Scientist: The target is an (S)-ureidoglycine aminohydrolase cupin domain-containing protein from Pseudomonadota: MSITQLSTSLRQQDMQAIGPVTNLGAIIESGDVQAYALGTFGAPTDPVSAGYFGVTRGVFRMTYPFNEQATVVHGVVKLTDVAAGTSVTYRAGDSWFVTQGTEVLWEIESDFFIKHFFAVVK

The starting binder is a nanobody: EVQLVESGGGLVQPGRSLTLSCAASGFTLSNLMAGWYRQAPGKQRELVAAIFGDEGFYADSVKGRFTISRDNAKNSIYLQMNSLRPEDTALYYCAAAPAFYFRNPEYWGQGTQVTVSS

Numbering sequentially along each chain, rather than by an antibody scheme, how does it sit?

Colleague: Structures and outcomes here are computed by comparing modelled interfaces, not measured. In the binder's CDR3, P98 through Y101 cover target N23, L24, G25, M62, T63, P65 and F66, while R103 reaches the target's P44 to D46 loop and V121. Binder M33, L47 and F57 gather around target A43 to T45. Binder N31 meets target N23, and binder F52 meets target I18 and L24.

Scientist: In CDR3, A99 makes a backbone hydrogen bond with target N23, and R103 bonds to the target backbone at P44 and D46. What is your verdict on A99L+R103L?

Colleague: Favourable; predicted binding goes up, making this the running best. Those bonds disappear, as does binder F100's backbone bond, but L99 contacts target L24 and P44, and L103 keeps target T45 and V121. Nonpolar packing probably compensates, though neither edit can be credited alone.

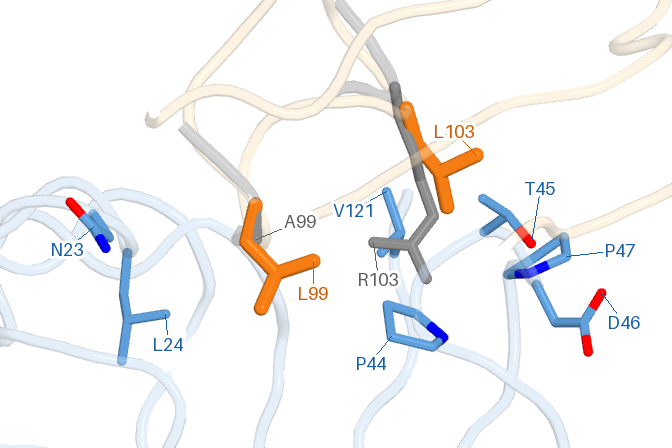
A99L+R103L near target L24, P44, T45 and V121, with old side chains gray, new ones orange and target residues blue. The close-ups each come from a single predicted structure, whose polar contacts are dashed; the text goes by what most predictions agree on, which may be fewer bonds.

Scientist: F57, in CDR2, now lies against target A43, P44 and T45. Is F57N better, worse or tied?

Colleague: Worse, in the prediction. N57 hydrogen-bonds to target T45, which apparently cannot replace the ring's broad contact.

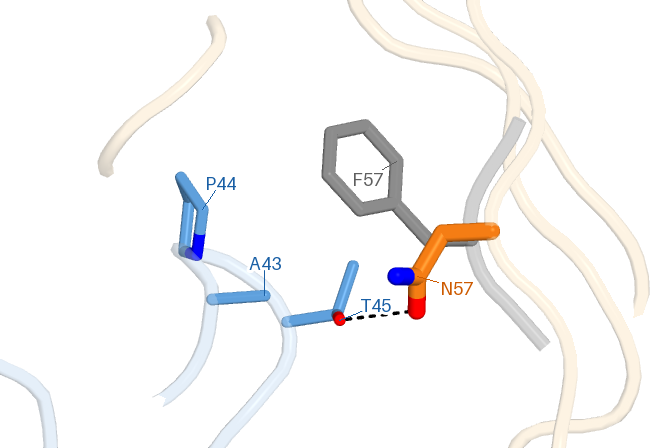
F57N beside target A43, P44 and T45.

Scientist: N31, in CDR1, touches target N23, and L103 touches target T45 and V121. Would binding suffer with N31K+L103A?

Colleague: Yes, it is expected to. K31 only grazes target N23, and A103 retains just target V121. Alanine may be too short, but the effects aren't separated.

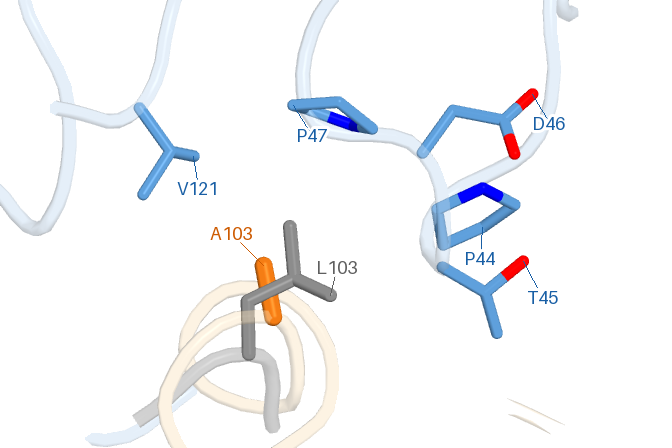
L103A beside target T45 and V121.

Scientist: F100 rests on target L24 and F66, and L103 on target T45 and V121. Does F100H+L103R reduce affinity?

Colleague: Yes, predicted affinity falls sharply. Both keep their partners, although binder F57 loses target T45. Polar side chains may suit these largely nonpolar spots poorly.

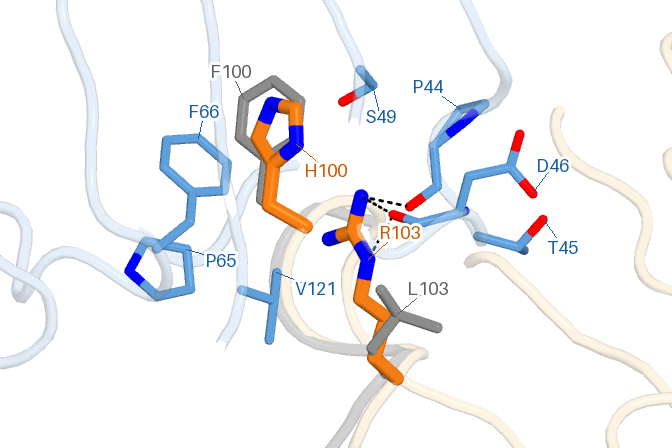
F100H+L103R near target T45, F66 and V121.

Scientist: E55, in CDR2, brushes target Q16, while L99 contacts target L24 and P44. Evaluate E55K+L99N.

Colleague: Predicted affinity decreases greatly. No reliable binding arrangement emerges, so there are no contacts to read. Losing leucine's hydrophobic surface is a plausible cause, as is the charge reversal.

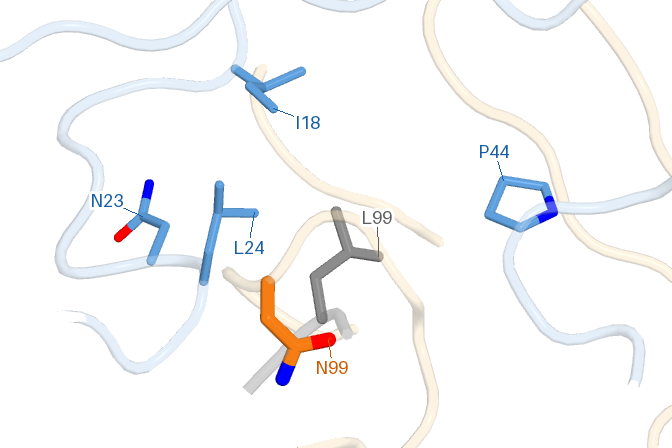
L99N near target L24 and P44.

Scientist: What verdict does E55R+L103D get, changing the residues beside target Q16 and target T45 and V121, respectively?

Colleague: Very unfavourable; predicted binding drops steeply. The mutant cannot be placed with confidence. Burying aspartate's charge could be costly, though E55R may contribute.

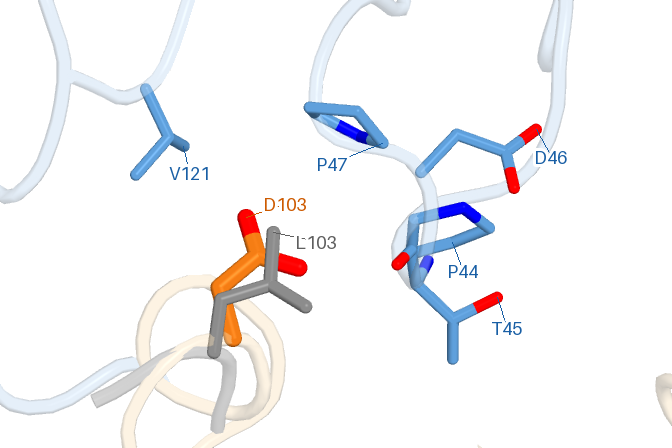
L103D near target T45, D46 and V121.

Scientist: F102, in CDR3, only skims target T45. Is F102R better, worse or tied?

Colleague: Far worse, as modelled, with no dependable pose. So faint a contact doesn't explain it; perhaps the ring supports CDR3's shape.

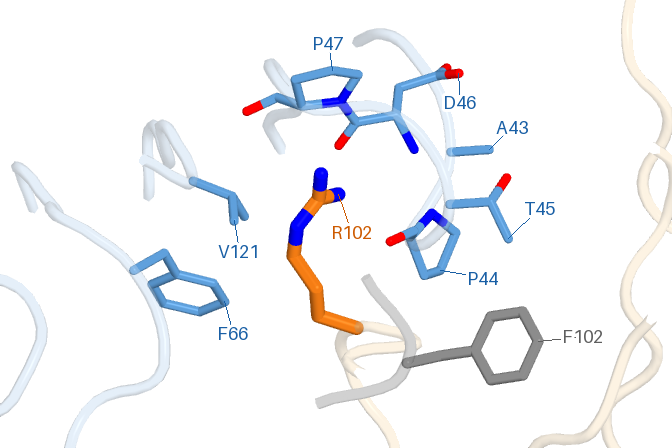
F102R laid onto the earlier design's pose, near target P44, T45 and F66.

Scientist: L99 bridges target L24 and P44, and L103 bridges target T45 and V121. Would binding suffer with L99F+L103M?

Colleague: Yes, predicted binding suffers badly. Yet both keep their partners, F99 adds a backbone bond to target N23, and M103 reaches target D46 and P47. The contacts don't explain the loss, and more contact need not mean a better fit.

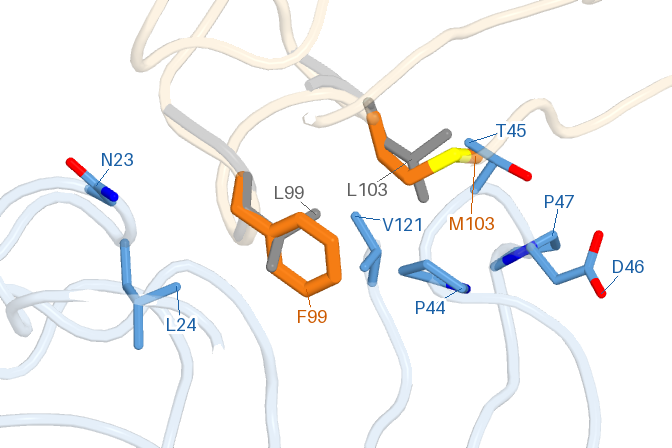
L99F+L103M among target N23, L24, P44, D46 and P47.

Scientist: Does L99A+F100Y reduce affinity? Both old residues touch target L24, with L99 also on target P44 and F100 on target F66.

Colleague: Yes, it reduces computed affinity. A99 loses target L24 and only grazes N23 and P44, while Y100 keeps its partners and adds target P44. Lost leucine packing may be responsible, though the added hydroxyl could matter.

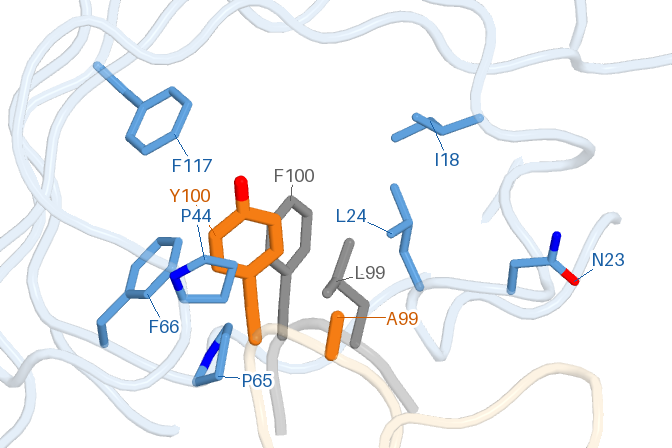
L99A+F100Y near target L24, P44 and F66.

Scientist: Evaluate N31E, at the contact with target N23.

Colleague: No discernible effect on predicted affinity, so the running best stays. E31 adds a hydrogen bond to target N23, perhaps offset by the cost of stripping water from its charge.

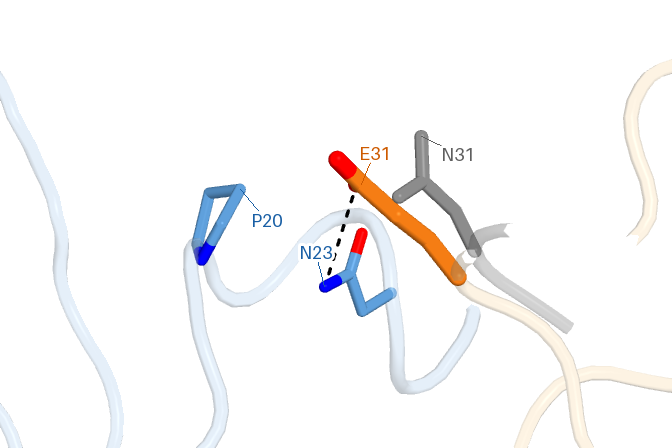
N31E beside target P20 and N23.

Scientist: What is your verdict on F100W, enlarging the ring against target L24 and F66?

Colleague: Neutral; predicted binding is flat, and the edit isn't kept. W100 additionally reaches target F53 and M62, so there seems to be room for bulk but little reward.

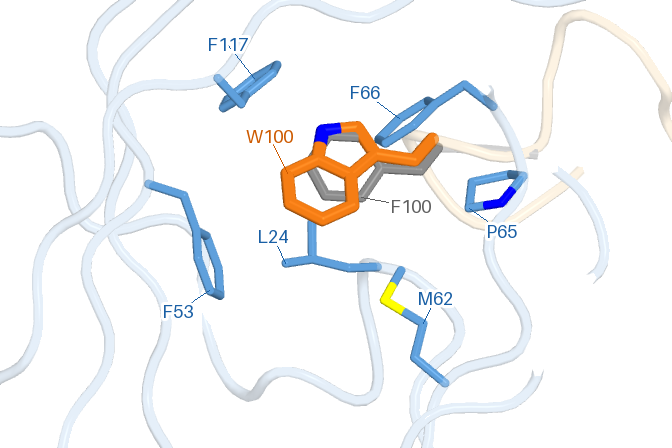
F100W among target L24, F53, M62 and F66.

Scientist: F57 covers target A43 to T45, and F100 meets target L24 and F66. How would you tag F57Y+F100L?

Colleague: Better, by prediction, and it becomes the running best. Y57 keeps the same partners, while L100 adds target M62 and restores the backbone bond to target L24. Leucine may let the loop settle more closely, but either edit could supply the gain.

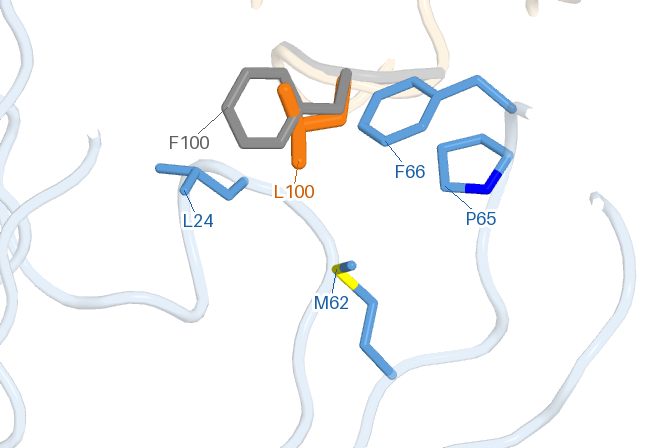
F100L among target L24, M62 and F66.

Scientist: With L100 bonded to target L24, and L103 against target T45 and V121, would L100F+L103R hurt binding?

Colleague: Yes, modelled binding suffers. F100 loses that bond, although R103 regains bonds to the target backbone at P44 and D46. These apparently don't repay the loss of both leucines.

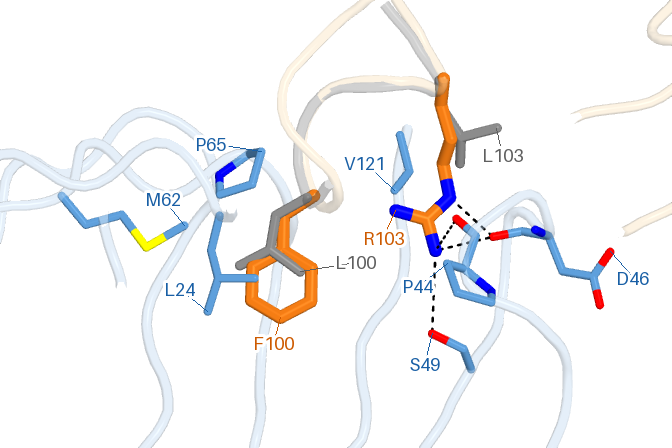
L100F+L103R near target L24, P44, D46 and M62.

Scientist: Y57 covers target A43 to T45. L99 touches target L24 and P44 and now bonds to N23's backbone. Does Y57D+L99I reduce affinity?

Colleague: Yes, severely in the prediction, leaving no trustworthy pose. Replacing a ring with a charge may remove packing, and isoleucine's branch near the backbone may disturb CDR3.

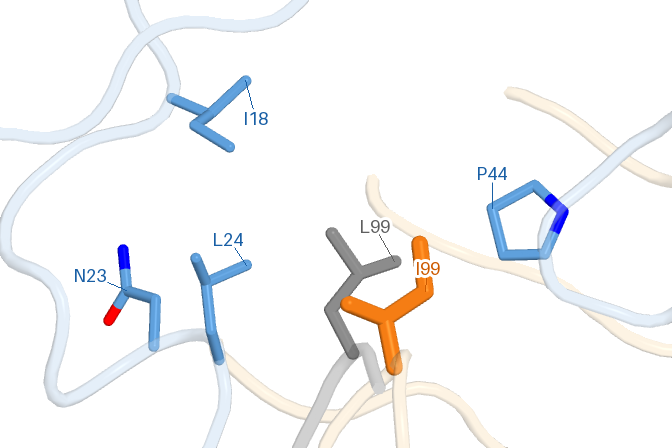
L99I near target N23, L24 and P44.

Scientist: Binder G53, in CDR2, has no consistent target contact. Evaluate G53L.

Colleague: Predicted affinity increases, and the edit joins the running best. L53 reaches target I18, probably burying hydrophobic surface that glycine leaves uncovered.

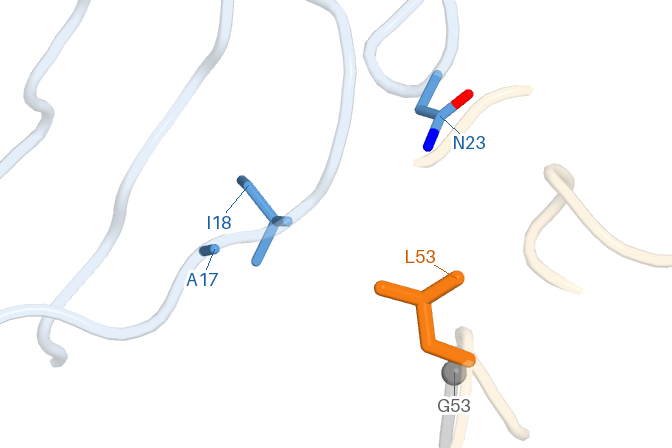
G53L beside target A17, I18 and N23.

Scientist: What is your verdict on L103V, shortening the side chain against target T45 and V121?

Colleague: Strongly unfavourable; predicted binding plunges. V103 keeps both and adds target D46, but distant contacts shift, with binder F52 losing target I18 and N23. The shorter, beta-branched residue may change how the whole binder sits.

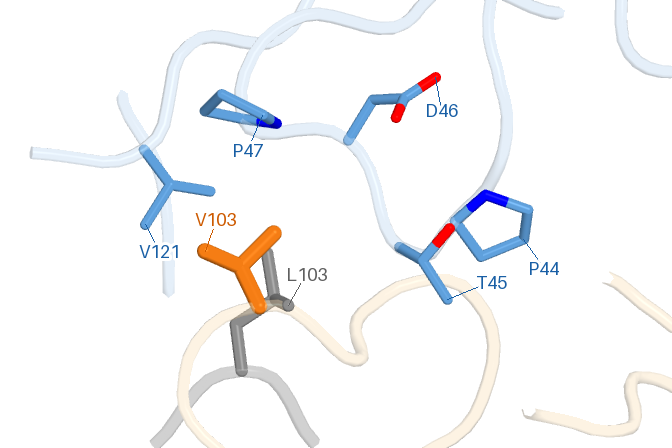
L103V beside target T45, D46 and V121.

Scientist: Binder L53 meets target I18, and L100 meets target L24 and F66. Is L53N+L100D better, worse or tied?

Colleague: Far worse, as computed, and the binder's placement is uncertain. Making two hydrophobic contacts polar probably removes much of the drive to associate.

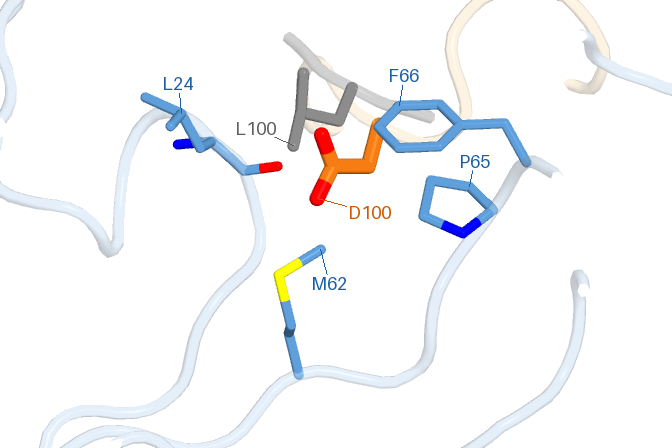
L100D laid onto the earlier design's pose, near target L24, M62 and F66.

Scientist: N31 now just brushes target N23, while binder L53 rests on target I18. Would binding suffer with N31E+L53R?

Colleague: Yes, predicted binding would suffer. E31 hydrogen-bonds to target N23, and R53 still touches target I18. Since N31E alone is neutral in an earlier background, arginine against a nonpolar partner is the likelier cause.

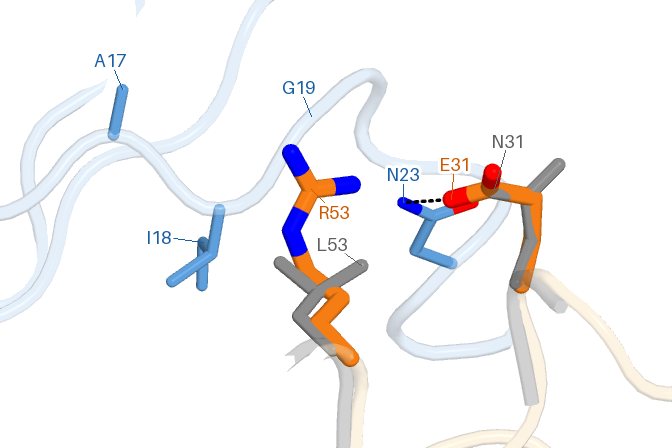
N31E+L53R near target I18 and N23.

Scientist: F52, in CDR2, contacts target I18 and N23, and L99 engages target N23, L24 and P44. Does F52Y+L99I reduce affinity?

Colleague: Yes, expected affinity falls a long way. Y52 only skims target N23, and I99 keeps just target P44. Binder L53 also loses target I18, and L100 loses its backbone bond. Either edit might unseat the neighbouring loops.

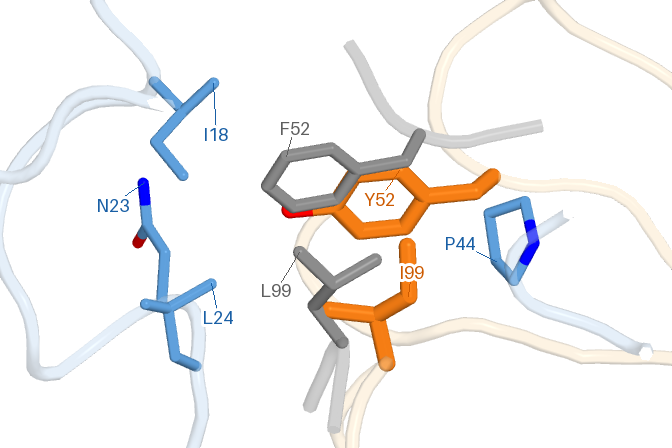
F52Y+L99I near target I18, N23, L24 and P44.

Scientist: Which design is best overall?

Colleague: The one carrying G53L+F57Y+A99L+F100L+R103L. It has a confidently modelled interface and is predicted to bind far better than the start: EVQLVESGGGLVQPGRSLTLSCAASGFTLSNLMAGWYRQAPGKQRELVAAIFLDEGYYADSVKGRFTISRDNAKNSIYLQMNSLRPEDTALYYCAAAPLLYFLNPEYWGQGTQVTVSS

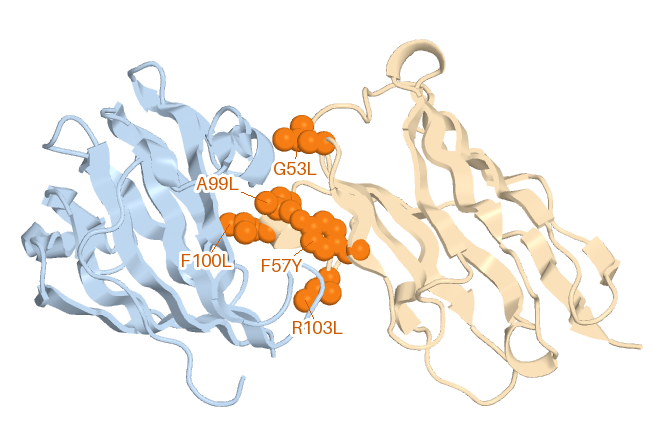
The whole final complex, with the target pale blue, the binder pale orange and side chains that differ from the start as orange spheres.

Scientist: What does this target want from a binder?

Colleague: The predictions favour hydrophobic side chains of particular shapes. In CDR3, that means leucine at 99 against target L24 and P44, at 100 against target L24 and F66, and at 103 against target T45 and V121. Backbone bonds to target N23 and L24 accompany them, as do the contacts of the unedited binder P98 and Y101. In CDR2, they favour F52 and L53 over target I18, and an aromatic ring at 57 along target A43 to T45.

They disfavour charged or small polar replacements at 53, 57, 99, 100 and 103, although much of that evidence comes from paired edits. Hydrophobicity alone is insufficient: valine at 103 fares badly, as does every mutant with isoleucine or phenylalanine at 99. Binder F102 is worth keeping despite its slight contact, while an extra hydrogen bond at 31 or tryptophan at 100 brings no predicted gain.